# Variants of a minibinder against the SseB protein N-terminal domain-containing protein

The target is the SseB protein N-terminal domain-containing protein, or possibly one domain of it: MTYHPNGQRSAAQQALHTVVENGPDQEALHTLAESRVLLPDPDPAAEPPGPAETLSLPVVEQGDGTRLVPVFTSPDRLEQVFPEIERYNAVGLGDLARGWPADGPSLVVDAGTPEEMALTAEGVRELLARA

The starting design is: RPIYFTFRPRREGGTAVMDLEVIIIENGRERRFLARYREDPNGRIRPRPLFEALGQDYTEEEERAFRAFIRARHRLHVAFFRRLIRAFQ

Co-folded model of the target and the binder:
Amino acid sequence: MTYHPNGQRSAAQQALHTVVENGPDQEALHTLAESRVLLPDPDPAAEPPGPAETLSLPVVEQGDGTRLVPVFTSPDRLEQVFPEIERYNAVGLGDLARGWPADGPSLVVDAGTPEEMALTAEGVRELLARA
Amino acid sequence: RPIYFTFRPRREGGTAVMDLEVIIIENGRERRFLARYREDPNGRIRPRPLFEALGQDYTEEEERAFRAFIRARHRLHVAFFRRLIRAFQ
Repeated sequence: MTYHPNGQRSAAQQALHTVVENGPDQEALHTLAESRVLLPDPDPAAEPPGPAETLSLPVVEQGDGTRLVPVFTSPDRLEQVFPEIERYNAVGLGDLARGWPADGPSLVVDAGTPEEMALTAEGVRELLARA
Repeated sequence: RPIYFTFRPRREGGTAVMDLEVIIIENGRERRFLARYREDPNGRIRPRPLFEALGQDYTEEEERAFRAFIRARHRLHVAFFRRLIRAFQ
């Protein structure tokens, strides 16, 4: 069957598409958890963090108090939202999810695309941290 | 543990405004700083630190450091401002 005309999806993007179109799927969630995602770097002045250093986390808080963290499966998707940001941290989505606070922000993957996936902190912990 | 950069975009009477809260960890203690970005009628955005907004006392050294911090990141934070106003209105 035909692909979307803008090129081929990565394994992560295919898994994301599956979850968005068909709902939670164990194999797709496992693939996403194994995937690396790009986190915009709000503090690019420092050297990239080492293994033990704290990761800078960009949180967006909306007018109603809703907090979210945007991540992206590819540089082109990140650049569509943040075109002037050329520095970002690649992190394992599952590793990020396992450290996610219970009262933390929502996680939004690939904002502004048809495959945009938004998870509450509970969803991050239940669906991605355990996959 | 992550360091939080919280971006709070909003409109005030048609004017785009964003508060940026930064949590800086020093000697195991969290220090919070706030700056406000406001778009003027010419589309220019100038950050303003708000040292009285969070109920913390700051030394002159901390104030100077935070001003330098936001100045060094100005273009990036303006880019966040402009995108977030469009994306999360």

All structures here are predicted, and every change in binding comes from a computational assessment of them, not from measurement.

1. Q: The first variant carries F7->E in the binder's first strand. The starting design cannot be placed reliably on the target, so F7 has no known partners. Does the variant match, exceed or fall short of its binding?

A: It is predicted to fall short. Its placement is also uncertain, so contacts cannot explain the loss. The start remains the working design.

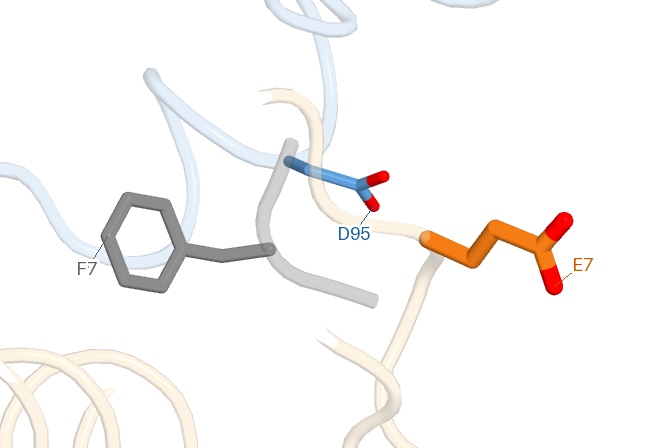
F7->E near target D95, with the old binder laid onto the new pose, the old side chain in gray, the new one in orange and target residues in blue. Throughout, dashed lines are the polar contacts of just the one model drawn; the text follows the consensus of the predictions, so the two can differ.

2. Q: T6->L in the first strand comes with F69->Q in the binder's helix, and neither old residue has contacts that can be assigned. What is the verdict on the pair?

A: Beneficial, by prediction. The binder now takes a definite position, with L6 against target V59 and R67, while Q69 makes no lasting contact. Leucine plausibly suits the valine and the hydrocarbon stem of the arginine, though this variant alone cannot separate the edits. Both enter the working design.

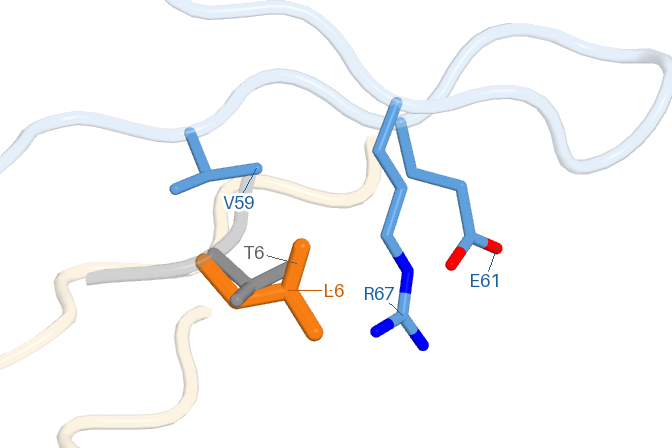
T6->L with target V59, E61 and R67.

3. Q: Binder F5 rests against target P42, D43 and S56, and its backbone hydrogen-bonds to that of target L57 and V59. Would you expect F5->S to loosen the binder's hold?

A: Yes, the modelled hold loosens greatly, and the binder no longer has a reliable placement. Serine can form the same backbone bonds, so the ring's packing is probably needed to keep the strands paired. F5 stays.

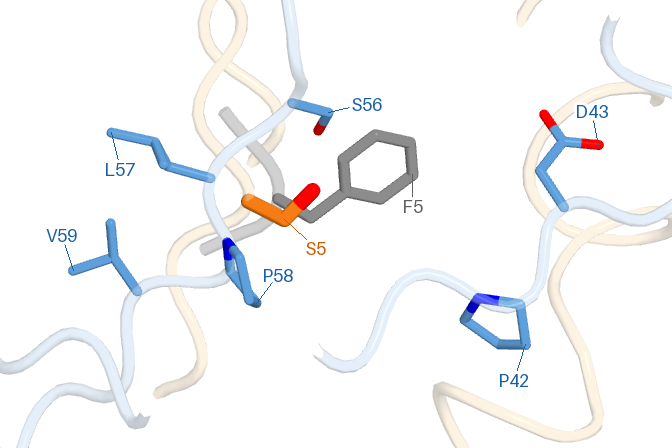
F5->S with target P42, D43 and S56 through V59.

4. Q: From the helix, binder H77 hydrogen-bonds to the backbone of target P42. What happens to binding with H77->F?

A: It is predicted to go down. F77 only grazes P42, and binder R83 loses both its hydrogen bond and its packing with target V81. A phenyl ring cannot donate histidine's hydrogen bond, which may help seat the helix. H77 is kept.

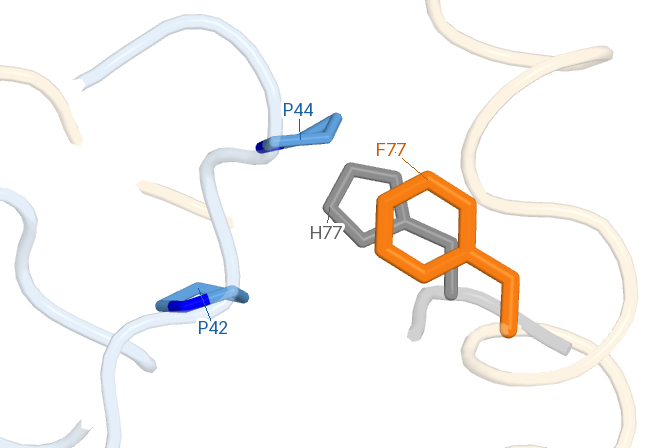
H77->F beside target P42 and P44.

5. Q: Binder Y4, in the first strand, lies against target L57. If Y4->I goes in, is the complex more or less stable?

A: More stable, in the model. I4 packs against target V59 instead, and the gain comes even though binder I3 loses touch with target T54. Isoleucine favors strands, and its compact, branched shape probably fits this nonpolar surface. The working design takes I4.

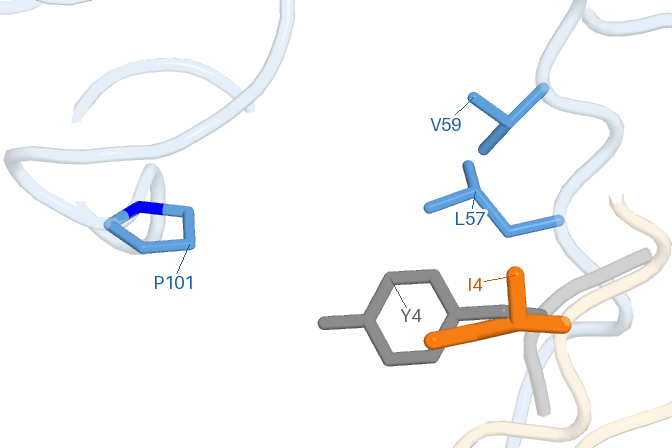
Y4->I with target L57, V59 and P101.

6. Q: Binder L6 touches target V59 and R67, and L6->T restores the starting residue while leaving Q69 in place. Does this variant retain, exceed or fall short of the working design's binding?

A: It falls far short in the prediction. T6 meets V59 but not R67, and a regained contact between binder I3 and target T54 does not compensate. This single edit shows that leucine itself matters, probably through its longer nonpolar reach. L6 remains.

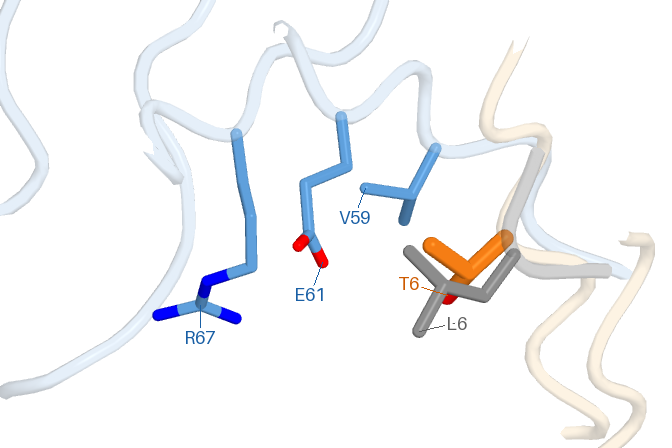
L6->T with target V59, E61 and R67.

7. Q: L6->R replaces the same leucine over target V59 and R67, while D57->E alters a binder loop residue with no stable contact. What is the verdict?

A: Strongly detrimental, as computed. R6 packs against target V59 and E61 but brings its positive charge near target R67. E57 stays out of contact, and binder F80 picks up target P42. Repulsion is a likely cause, although the loop edit is not tested alone. Neither is kept.

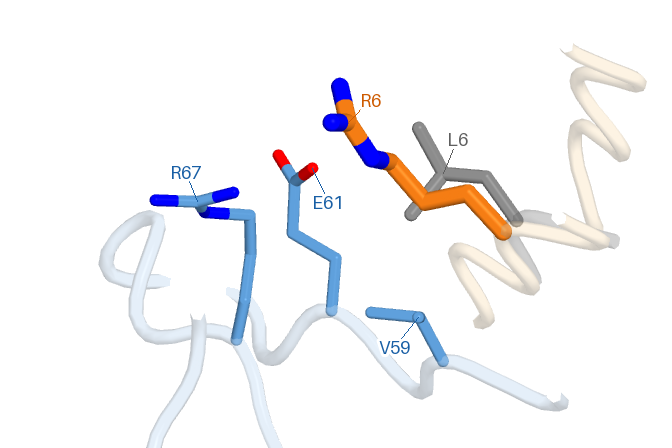
L6->R among target V59, E61 and R67.

8. Q: In the helix, binder L84 sits against target V60 and F82. Would you expect L84->F to weaken the grip?

A: No, the predicted grip is about the same. F84 keeps both partners, while binder F80 adds target P40 and P42 and binder R83 adds target F82. The patch seems to accept either hydrophobic residue, and the extra contacts bring no clear benefit. The working design keeps L84.

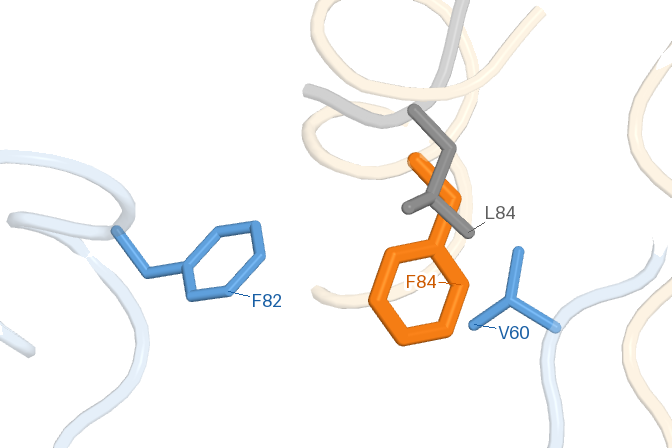
L84->F with target V60 and F82.

9. Q: Near the start of the first strand, binder P2 only brushes target L55. What happens to binding in the P2->L variant?

A: It is expected to go up. L2 packs against L55, binder R1 gains hydrogen bonds to target T54 and the L55 backbone, and binder I3 regains T54. Proline restricts the backbone, so removing it may let the strands pair further, in addition to any benefit from leucine's packing. L2 is carried forward.

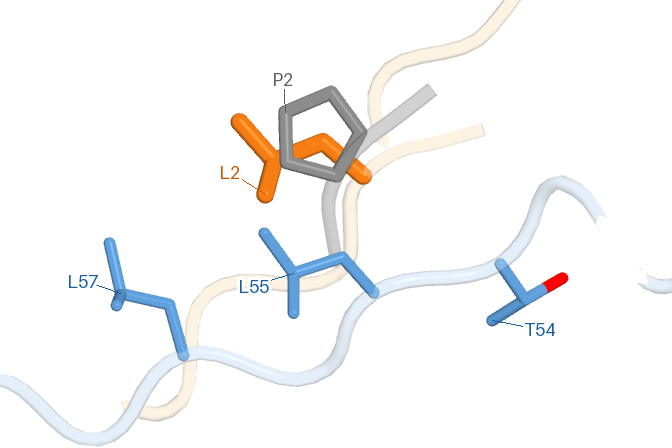
P2->L with target T54, L55 and L57.

10. Q: F5->Y adds a hydroxyl to the binder ring that lies against target P42, D43 and S56. Is the resulting complex more or less stable?

A: Less stable, by prediction. Y5 keeps the packing and backbone bonds and adds a hydrogen bond to D43, while binder R73 and F80 gain packing with target D43 and P42, respectively. These contacts do not explain the loss, though partly burying a hydroxyl may cost more than its bond repays. F5 is retained.

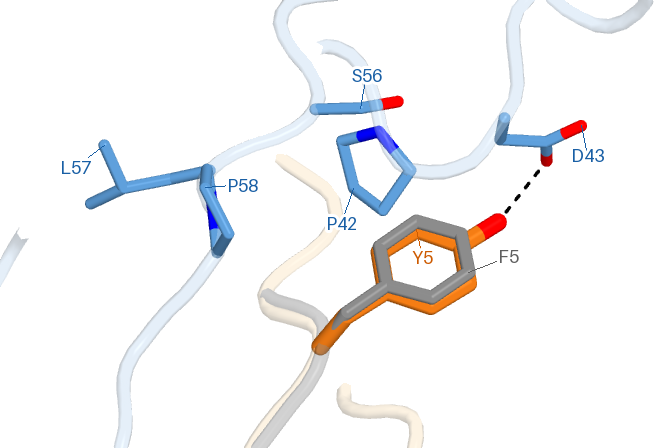
F5->Y with target P42, D43, S56, L57 and P58.

11. Q: Binder R73, in the helix, forms a salt bridge with target D43 and touches target P44. Does R73->M preserve, improve or reduce binding?

A: It roughly preserves the computed binding. M73 has no consistent partner, and the binder sits differently on the target. The salt bridge may be dispensable, but the changed pose makes that uncertain. R73 stays in the working design.

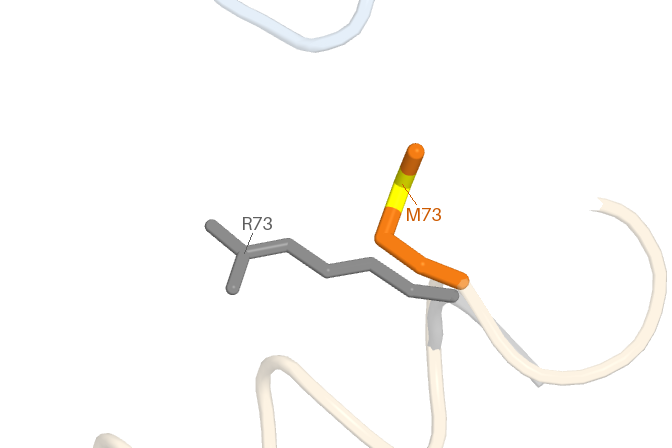
R73->M with the old binder laid onto the new pose and no target residue near enough to draw.

12. Q: Further along the helix, binder R83 leans on target V81. What is the verdict on R83->F?

A: Detrimental, in the model. F83 touches target V81 and F82, and binder F88 gains target Q62, so lost packing is not the explanation. Perhaps this site prefers a flexible side chain with a polar tip to a rigid ring. The edit is dropped.

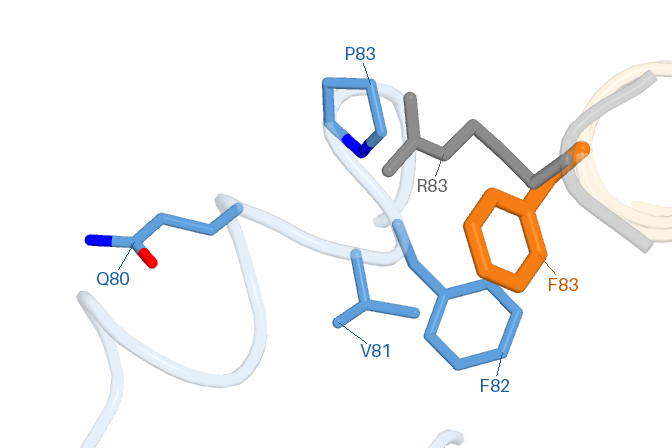
R83->F with target Q80, V81, F82 and P83.

13. Q: L6->T now comes with V17->T. Binder L6 covers target V59 and R67, whereas V17, in the binder's second strand, has no regular target partner. Would you expect the pair to loosen the hold?

A: Yes, it is predicted to loosen. T6 reaches only V59, T17 makes no steady contact, and binder I4 loses V59. Binder R8 is no longer near the like charge of target R67, but any relief is insufficient. Variant 6 points to position 6 as the likely cause. Neither edit is adopted.

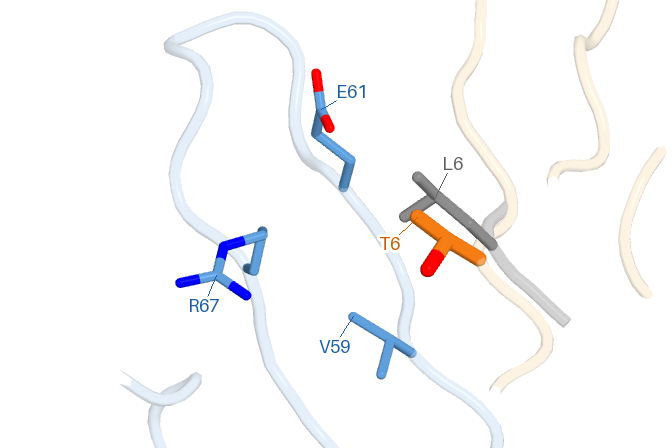
L6->T beside target V59, E61 and R67.

14. Q: Binder I4 sits against target V59. What happens to binding with I4->R?

A: Predicted binding drops sharply. R4 gives up V59 and only skims target L57 and P101, although binder F88 gains target Q62. A long, charged side chain probably covers this nonpolar surface poorly compared with isoleucine. I4 remains.

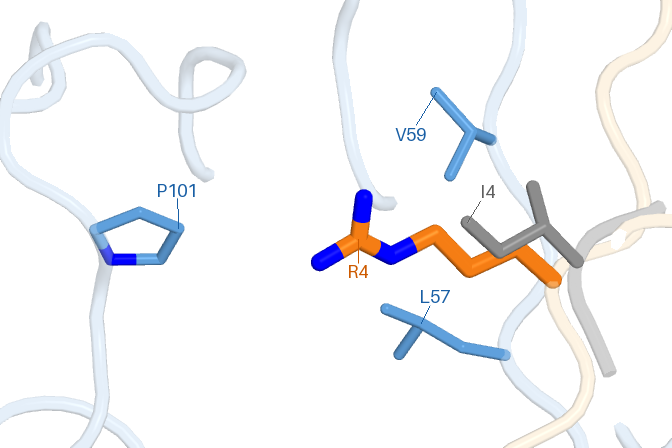
I4->R with target L57, V59 and P101.

15. Q: Binder L2 contacts target L55, and binder L76, in the helix, contacts target P42, P44, E84 and I85. With L2->A and L76->M together, is the complex more or less stable?

A: About equally stable, as modelled. A2 hardly reaches L55, M76 keeps all the old partners but E84, and binder F80 gains target P42. Unless the edits offset each other, the gain in variant 9 may owe more to removing proline than to adding leucine. The working design is unchanged.

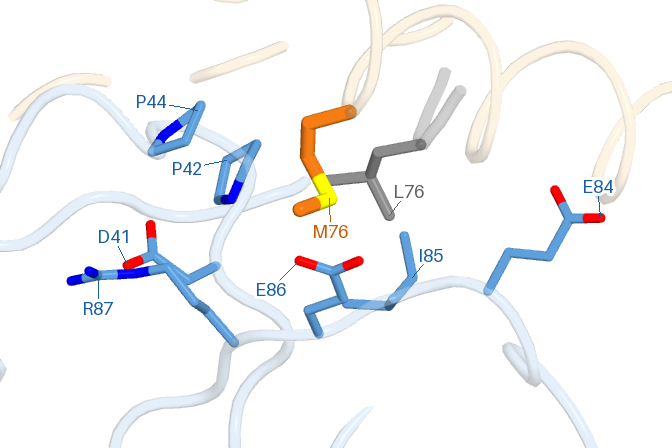
L76->M with target P42, P44, E84, I85 and their neighbors.

16. Q: I3->L and F7->Y change binder residues whose backbones pair with the target strand. The I3 side chain touches target T54, and that of F7 touches target P42 and P58. Does the variant match, exceed or trail the working design?

A: Its predicted binding is about a match. The backbone bonds persist, L3 shifts to target S56, and Y7 keeps P58 but loses P42. Binder P9 and F88 gain target E61 and G63, respectively. Similar side chains seem tolerable here while the pairing survives. Neither edit is carried forward.

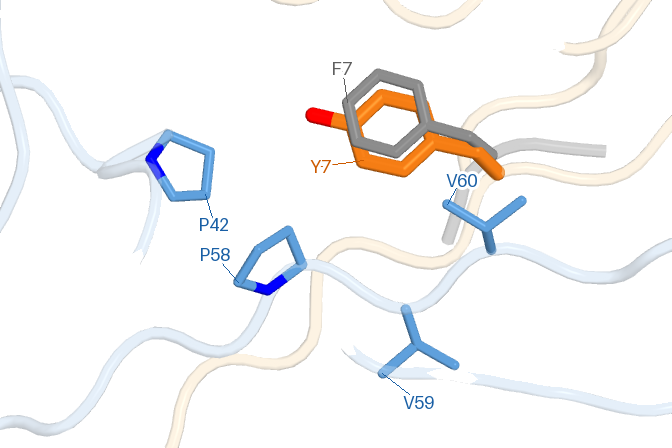
F7->Y with target P42, P58, V59 and V60.

17. Q: Binder R8 lies against target E61, near the like charge of target R67, while binder A72 lightly touches target P44 and A45. What is the verdict on R8->G with A72->E?

A: Highly detrimental, by prediction. G8 scarcely meets E61, and E72 only grazes P44. Glycine may sacrifice packing and make the strand too flexible, or glutamate may be unwelcome near an acidic target loop. The two effects cannot be separated, and both edits are discarded.

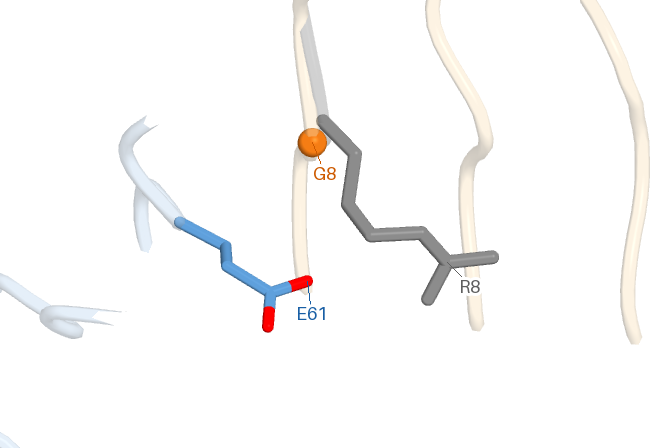
R8->G beside target E61.

18. Q: Binder F7 lays its ring against target P42 and P58, and its backbone bonds to target V59 and E61. Would you expect F7->D to loosen the hold?

A: Yes, the computed hold is far weaker, and no dependable placement remains. Aspartate is short, charged and poorly suited to strands, so it probably undermines both packing and pairing. This agrees with the loss for glutamate in variant 1. F7 stays.

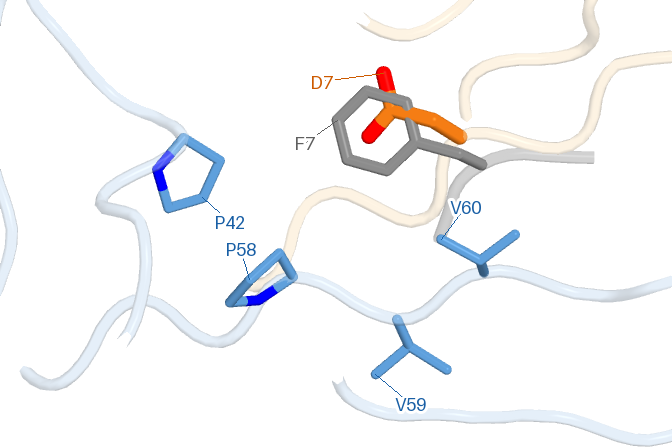
F7->D with target P42, P58, V59 and V60, the variant laid onto the earlier design's pose.

19. Q: Binder L76 spans target P42, P44, E84 and I85. What happens to binding with L76->T?

A: It is predicted to rise. T76 keeps the two prolines and lets go of E84 and I85, so the contacts alone do not explain the gain. A side chain smaller than leucine or methionine may let the helix settle more comfortably between the target's loops. T76 joins the working design.

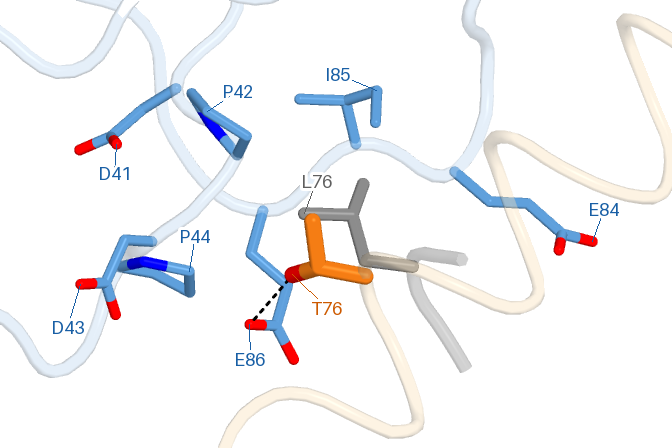
L76->T with target D41 through P44 and E84 through E86.

The best design overall carries P2->L, Y4->I, T6->L, F69->Q and L76->T, and its predicted binding is far better than that of the start. Its sequence is: RLIIFLFRPRREGGTAVMDLEVIIIENGRERRFLARYREDPNGRIRPRPLFEALGQDYTEEEERAFRAQIRARHRTHVAFFRRLIRAFQ

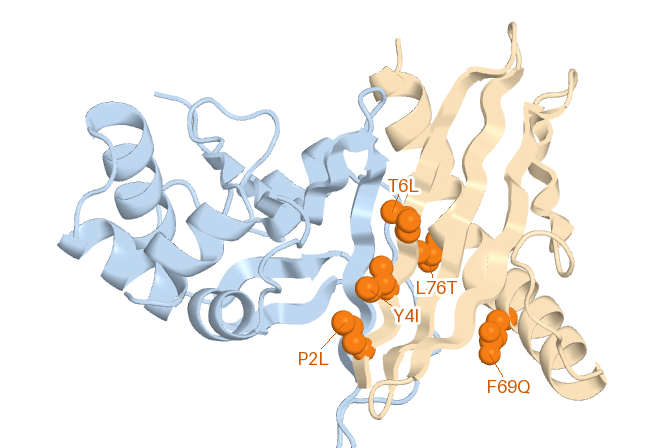
The whole final complex, with the target in pale blue, the binder in pale orange and side chains that differ from the start as orange spheres.

What does this target want from a binder? The predictions favor a strand that pairs with the target's backbone from E53 to E61, through binder positions 1, 3, 5 and 7. Along it they favor phenylalanine at 5 and an aromatic ring at 7, toward target P42 and P58, with isoleucine at 4 and leucine at 6 over target V59. Position 2 does better with leucine than with proline, and alanine may suffice.

The binder's helix supplies the rest of the modelled interface. There the predictions favor a small threonine at 76, a histidine at 77 that hydrogen-bonds to the backbone of target P42, and an arginine at 83 beside target V81. Binder F80 and L84 cover nonpolar target residues including P58, V60, F82 and I85, and position 84 accepts phenylalanine about as well.

The predictions disfavor charge at binder positions 4 and 7 and probably 6, serine or tyrosine at 5, threonine at 6, phenylalanine at 77 or 83, and glycine at 8 combined with glutamate at 72. They reward a well-paired strand and side chains that fit their sites more consistently than they reward added contacts.